# Nanobody design against a gammaproteobacterial NAD(P)-binding domain-containing protein

Target, an NAD(P)-binding domain-containing protein from Gammaproteobacteria: MNDIAIVLGATGAVGKQLVRQLSVRADISRVIVISRRDLALSDEFAGADIAKLDLKVVDFQQLEQQVRSLIPADSLAFIALGTTQKQAGSQAAFRQIDHELAVAFARACKSAAVARLGVITAVGANVNSLSFYSRVKGEVERDIQALDLPSVFFARPSLLLGRPDDGRFAEKLTYMVFRPLTPWLPKAIRPVSVQCVAAAMLNVAYDADIDSAAFILTNAQIHQRCS

Starting nanobody, numbered sequentially along the chain: QVQLVETGGGSVQAGDSLTLSCAASERIDDLQFMGWYRQVPGKEREPVAALFVPGDITNYADSVEGRFTISRDNAKNTMYLRMSSLKPEDTAVYYCAAIEYFSWSPSDLYWGQGTQVTVSS

In silico complex, binder last:
Amino acid sequence: MNDIAIVLGATGAVGKQLVRQLSVRADISRVIVISRRDLALSDEFAGADIAKLDLKVVDFQQLEQQVRSLIPADSLAFIALGTTQKQAGSQAAFRQIDHELAVAFARACKSAAVARLGVITAVGANVNSLSFYSRVKGEVERDIQALDLPSVFFARPSLLLGRPDDGRFAEKLTYMVFRPLTPWLPKAIRPVSVQCVAAAMLNVAYDADIDSAAFILTNAQIHQRCS
Amino acid sequence: QVQLVETGGGSVQAGDSLTLSCAASERIDDLQFMGWYRQVPGKEREPVAALFVPGDITNYADSVEGRFTISRDNAKNTMYLRMSSLKPEDTAVYYCAAIEYFSWSPSDLYWGQGTQVTVSS
């Protein structure tokens, strides 16, 4: 459909896979990488077609203003932001990253007339959840849907399997722990690889038969679509 | 950082019951996952029972289904493993594990120190 993609959160686990998988598509000529800091693209995105990557360093405190002119009309946009409360340092800092930046970028996508916006949230995203994290993810879905973009989908993965080939030691240990869980859990909550999440999101992004203004890509559908 | 403290291990006879406890330093509803794993020397650590906090979904290894029950007390931030009809094959070090809520980044996995369960025939 469209030959330009733009990714917010490209250095995250799923974001790196989105960039890699987009860059090797014959129908993609450019992948715009939005970052708060300079990146060594060949180091950061090993396996990607580096010639297609277009790094844009922006001030995240002015994210909406600075990306508005960077988002091409009819492009495919992806929000793959995320942090943990531990990494962010507080619930307020977590919300700033996972909600405020996501909604700000989605507003810029609306103004730029993107063709489709894909957003990573999580299993259990619900504005009424007792879990702070599930509540924030539900609010992201609610507030982005309220923007009335012509096409948006929300990917709700369960536990993400680490990247044993790309990961740090702690990520390899996490993968070893969750590998035995995978075959005996129902698909609604079965742990899922970051490669699979990215592949399923691209499968939905290019699915012309999805014509609803908002689509939920469940964890079970992620498992189905990534093969 | 989530801290997990297991209690309730010990030595029992085949057919007996034990209940393990895992007290968490955080509200259980703020975690994505809690679970029980066990390890026999020389073998890999294996899952026994899992609680996926969003949706309150539980699952069990085939070898313990019908005999072990996971439960929680939210007021005490404590997860339990009720083990009944114990067999010598259940002898292992039992670990409580938890994952902070996870939004697509690799999550921190937290472990307790483990508690020994020994089942004599």

All structures and outcomes here are computed, so a prediction rather than an assay decides each verdict.

1. With binder mutations Phe52 to Arg and Phe102 to Tyr, predicted affinity sinks far below that of the starting parent sequence. Phe52 in CDR2 lies against target Leu159, Leu185 and Ile189, and Phe102 in CDR3 also meets Leu159. The variant cannot be placed reliably. A charge on this hydrophobic patch is a plausible cause, though neither mutation is tested alone.

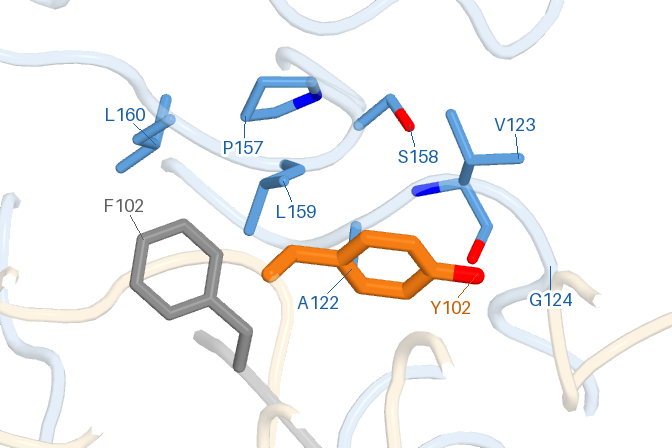
Binder Phe102 to Tyr near target Val123 and Leu159, with the old side chain gray, the new one orange and target residues blue. Here and below, any dashes link polar atoms that lie close in one sampled model; some don't hold up in repeat predictions, and the text doesn't count them.

2. The computed effect of binder Phe33 to Gly with Ser105 to Arg is strongly detrimental. Phe33 in CDR1 covers target Leu159, Phe178 and Leu181, while Ser105 in CDR3 has no consistent partner. No dependable complex emerges, and either the missing ring or the added charge could be responsible.

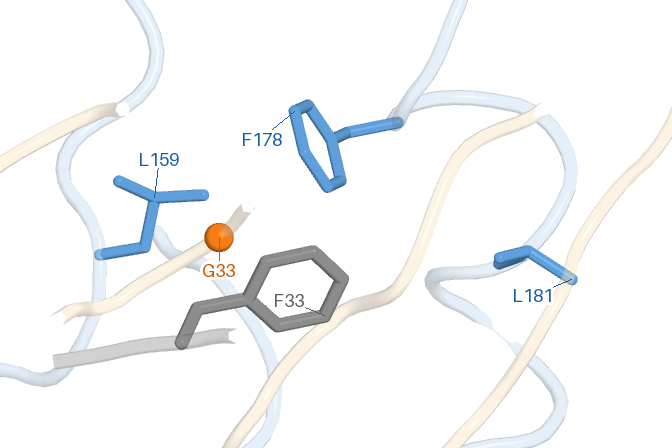
Binder Phe33 to Gly beside target Leu159, Phe178 and Leu181.

3. Here Glu100 to Thr and Ser103 to Gly, both in CDR3, sharply lower predicted binding. Glu100 only grazes target Thr84 and Lys86, but Ser103 hydrogen-bonds to target Asp98 and the Thr83 backbone. Glycine removes the hydroxyl and may loosen the loop, although the variant's placement is too uncertain to confirm this.

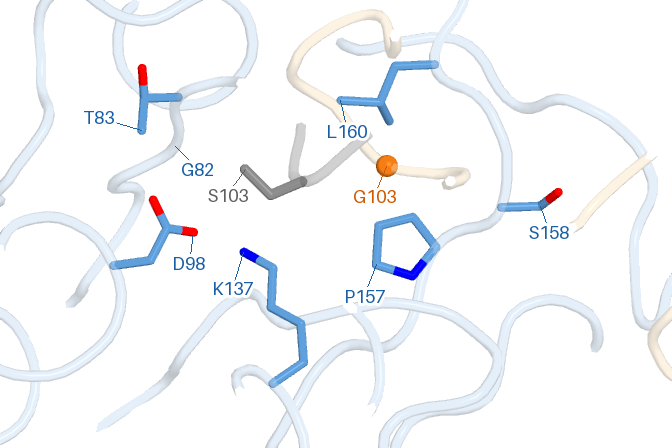
Binder Ser103 to Gly near target Thr83 and Asp98.

4. Pro106 to Leu in CDR3: a worse predicted binder. The proline rests on target Glu171, and with leucine the binding geometry becomes uncertain. Proline restricts the backbone, so it may help hold this loop in shape.

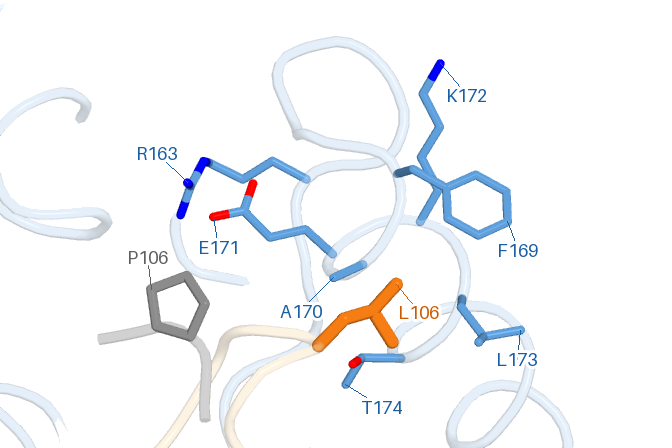
Binder Pro106 to Leu, overlaid on the parent's pose, near target Glu171 and Thr174.

5. Should Trp104 in CDR3 be mutated to Gln, recognition of the target is expected to improve. Tryptophan contacts target Gly12, Ala80, Leu81, Gly82 and Ile120 and hydrogen-bonds to the Leu81 backbone, whereas glutamine simply lies against Leu81 and Gly82. Elsewhere, binder Pro106 reaches target Leu161, and binder Phe33 leaves target Phe178. A smaller, polar side chain may suit this glycine-rich pocket, though the contacts alone do not explain the gain. Gln104 enters the parent sequence.

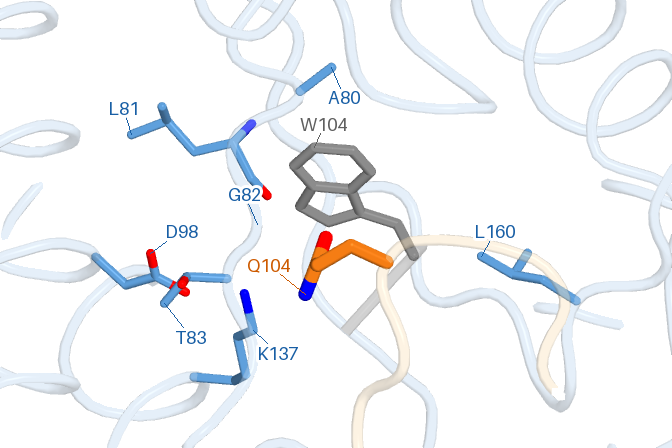
Binder Trp104 to Gln beside target Ala80, Leu81 and Gly82.

6. Computed against the parent sequence, binder Asn59 to His with Phe102 to Ser is positive for binding. In CDR2, His59 keeps asparagine's hydrogen bond to the target Trp184 backbone and its contacts with Trp184 and Leu185, and extends to Pro186. Ser102 gives up phenylalanine's contact with target Ala122, and binder Tyr101 loses its bond to target Ser134. The benefit could come from histidine's broader ring or a less crowded CDR3. Both mutations are carried forward.

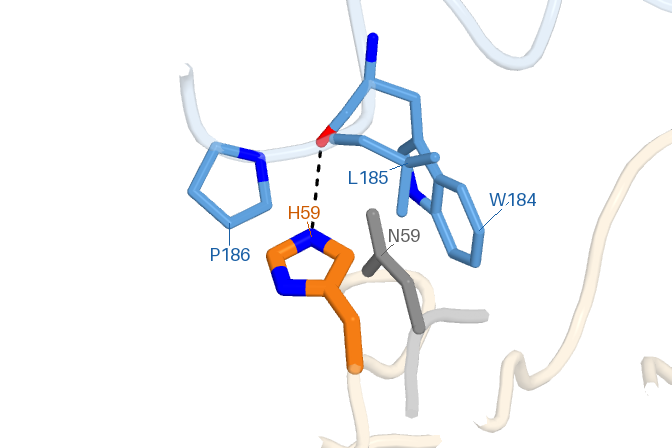
Binder Asn59 to His beside target Trp184, Leu185 and Pro186.

7. On this new background, the binder Pro106 to Leu variant's predicted affinity falls below that of the parent sequence. Proline now sits against target Leu160 and Gly162, and leucine trades these for Phe178. The new hydrophobic contact apparently cannot replace proline's fit or rigidity.

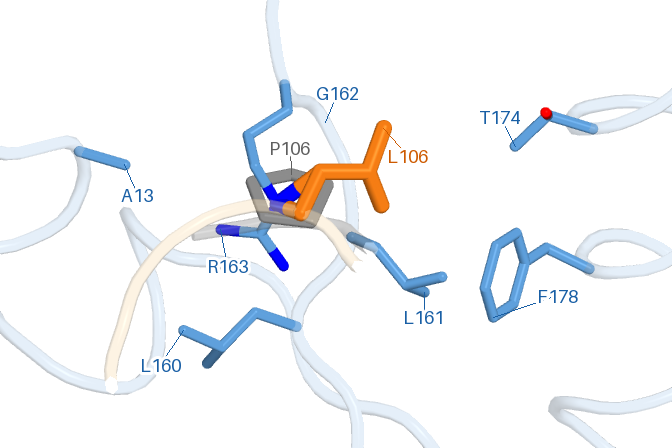
Binder Pro106 to Leu near target Leu160, Gly162 and Phe178.

8. The modelled effect of binder Gly55 to Phe with Pro106 to Leu is severely detrimental. Gly55 in CDR2 has no regular partner, while Phe55 reaches target Val123 and Ile189. Leu106 keeps proline's partners and adds target Leu161. Among other shifts, binder Phe52 exchanges target Val123 for Leu185, and binder His59 loses target Pro186. The drop exceeds that of Leu106 alone, suggesting that Phe55 adds a cost, perhaps by disturbing CDR2.

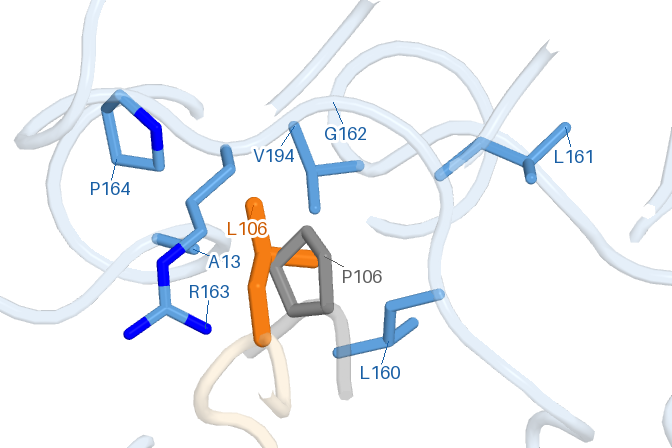
Binder Pro106 to Leu beside target Leu160, Leu161 and Gly162.

9. Here binder Gln32 to Leu and Gln104 to Lys greatly lower predicted binding. Gln32 in CDR1 touches target Leu159, and Gln104 touches target Leu81 and Gly82. The variant has no trustworthy pose. Burying lysine's charge in the pocket may be costly, but the CDR1 mutation could also contribute.

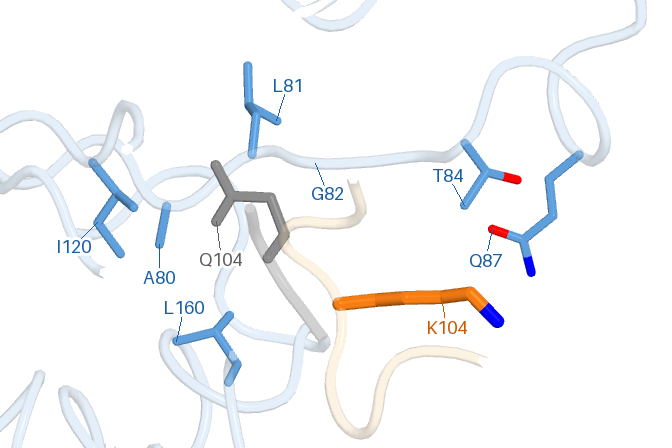
Binder Gln104 to Lys near target Leu81, Gly82 and Ile120.

10. Tyr101 to Arg with Ser105 to Arg in CDR3: a far worse predicted binder. Arg101 retains tyrosine's contact with target Tyr133 and adds hydrogen bonds to Ser134 and the Val123 backbone. Ser105 only brushes target Ala13 and Leu160, whereas Arg105 comes close to target Arg168. Repulsion between these positive charges may outweigh the new bonds.

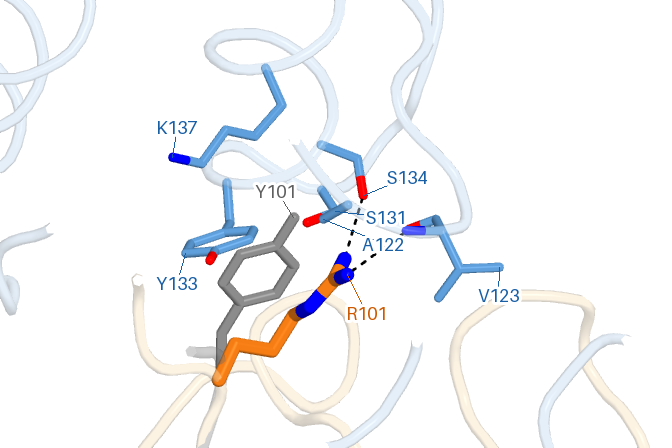
Binder Tyr101 to Arg near target Val123, Tyr133 and Ser134.

11. Should binder Asp30 to Leu and Ile57 to Lys be made, recognition is expected to deteriorate. In CDR1, Leu30 meets target Tyr133 as aspartate does, but neighbouring Asp29 loses its backbone hydrogen bond to target Ser131. In CDR2, Lys57 scarcely reaches target Ile189, a natural hydrophobic partner for Ile57. Either loss could matter.

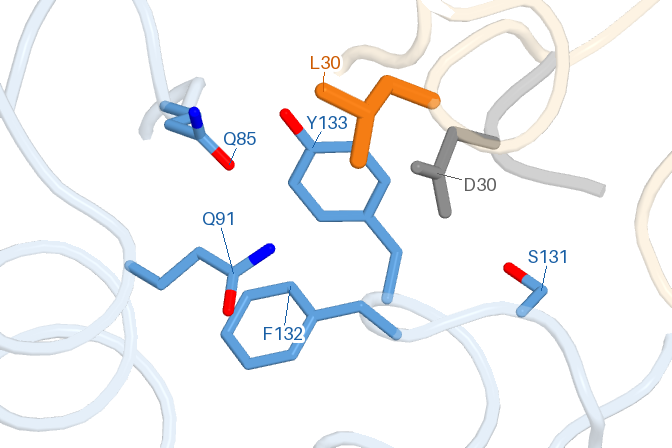
Binder Asp30 to Leu beside target Ser131, Phe132 and Tyr133.

12. Computed against the parent sequence, Tyr101 to His with Leu109 to Trp in CDR3 is positive for binding. His101 stays on target Tyr133 and gains a hydrogen bond to Ser131. Where Leu109 meets only target Val177, Trp109 spreads over Leu173, Thr174, Val177 and Phe178 and hydrogen-bonds to Thr174. The loop also gains backbone bonds with target Val14, Tyr133 and Leu160. A broad ring seems well suited to the largely hydrophobic helix around Val177, but the two contributions cannot be separated. Both mutations join the parent sequence.

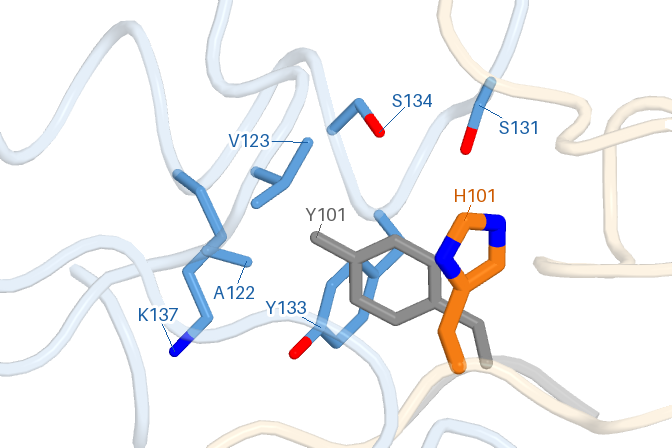
Binder Tyr101 to His near target Ser131 and Tyr133.

13. With binder Glu100 to Gln and Ser103 to Tyr, predicted affinity drops below that of the parent sequence. Gln100 loses glutamate's charge and its marginal contact with target Lys86. Tyr103 replaces serine's backbone hydrogen bond to target Tyr133 with packing against Ala122, Tyr133 and Lys137. Binder Gln104 loses contacts at target Gly12 and Ala13 and gains Leu81 and Ile120, so the added bulk may displace the loop.

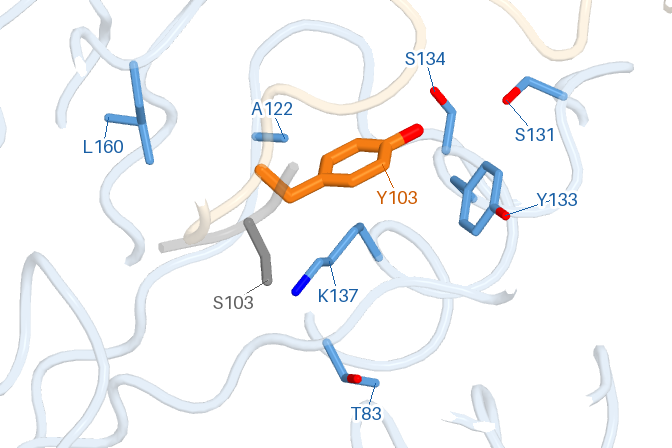
Binder Ser103 to Tyr near target Ala122, Tyr133 and Lys137.

14. The predicted effect of binder His101 to Tyr with Gln104 to Phe is roughly neutral. Tyr101 keeps target Tyr133 but lacks the bond to Ser131. Phe104 loses glutamine's side-chain hydrogen bonds, yet preserves backbone pairing with target Ala13 and Val14 and lies against Gly82 and Thr83. That pairing may explain the tolerance, or the mutations may offset each other. Neither is adopted.

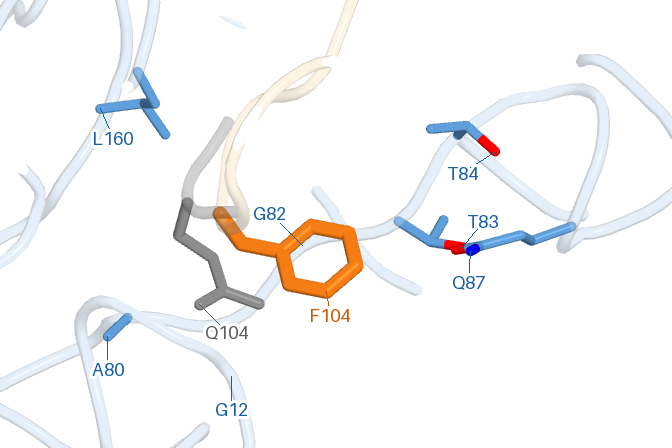
Binder Gln104 to Phe near target Gly12, Gly82 and Thr83.

15. Here binder Asp29 to Thr and His101 to Leu steeply lower computed binding. Thr29 keeps the backbone bond to target Ser131 but loses Leu130. Leu101 still touches target Tyr133 but cannot bond to Ser131 through its side chain. Tyrosine also lacks that bond in step 14, so the loss of an aromatic ring or of Asp29 is a likelier cause.

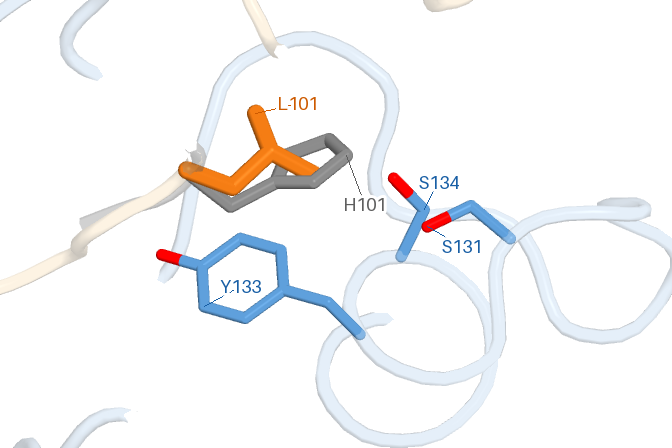
Binder His101 to Leu beside target Ser131, Tyr133 and Ser134.

16. Ala50 to Ile in CDR2: a weaker binder by prediction. Alanine touches target Trp184, and isoleucine adds Leu185. In the binder's framework, however, Tyr37 loses target Leu181 and Glu44 loses its salt bridge with target Arg179. The branched side chain may wedge these surfaces apart, and alanine is retained.

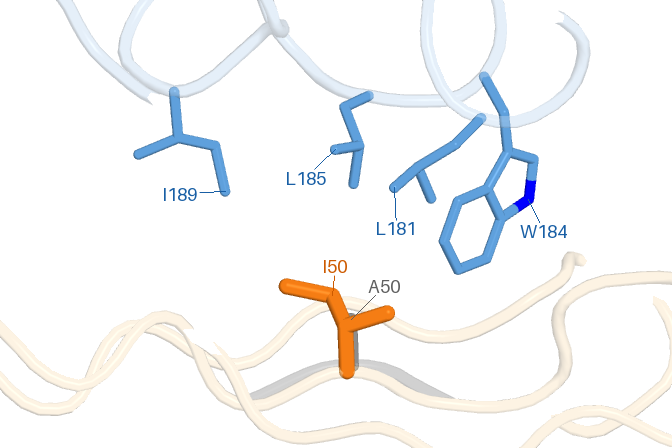
Binder Ala50 to Ile near target Leu181, Trp184 and Leu185.

The best design carries Asn59 to His, Tyr101 to His, Phe102 to Ser, Trp104 to Gln and Leu109 to Trp. Its interface is modelled with confidence, and it is predicted to bind far better than the starting nanobody.

Final sequence: QVQLVETGGGSVQAGDSLTLSCAASERIDDLQFMGWYRQVPGKEREPVAALFVPGDITHYADSVEGRFTISRDNAKNTMYLRMSSLKPEDTAVYYCAAIEHSSQSPSDWYWGQGTQVTVSS

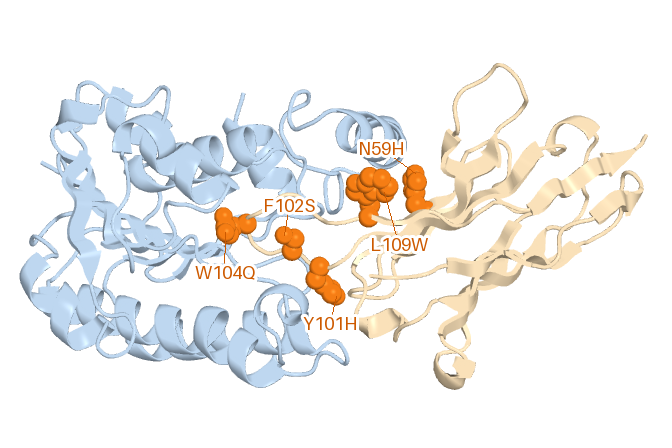
The final complex, with the target pale blue, the binder pale orange and side chains that differ from the start as orange spheres.

The predictions favor a binder that covers the target's hydrophobic surface at Leu159 and from Leu173 to Ile189. Binder Phe33, Tyr37, Pro47, Phe52, Ile57, His59, Ile99, Trp109 and Trp111 supply the aromatic and nonpolar side chains, with a small residue preferred at position 50. Binder Glu44 and Asp108 add salt bridges to target Arg179 and Lys86, respectively.

In CDR3, they favor an aromatic ring at 101 against target Tyr133, serines at 102 and 103, and proline at 106. At 104, glutamine is preferred to tryptophan and bonds to the backbone of the target's glycine-rich pocket, while phenylalanine is tolerated alongside Tyr101. Only the preferences at 50, 104 and 106 have support from single mutations.

The paired mutations argue, less certainly, against positive charge at binder positions 52, 57, 104 and 105, against bulk at 55 and 103, and against glycine at 33 or 103. Extra contacts alone are a poor guide, since several variants gain them while losing predicted affinity.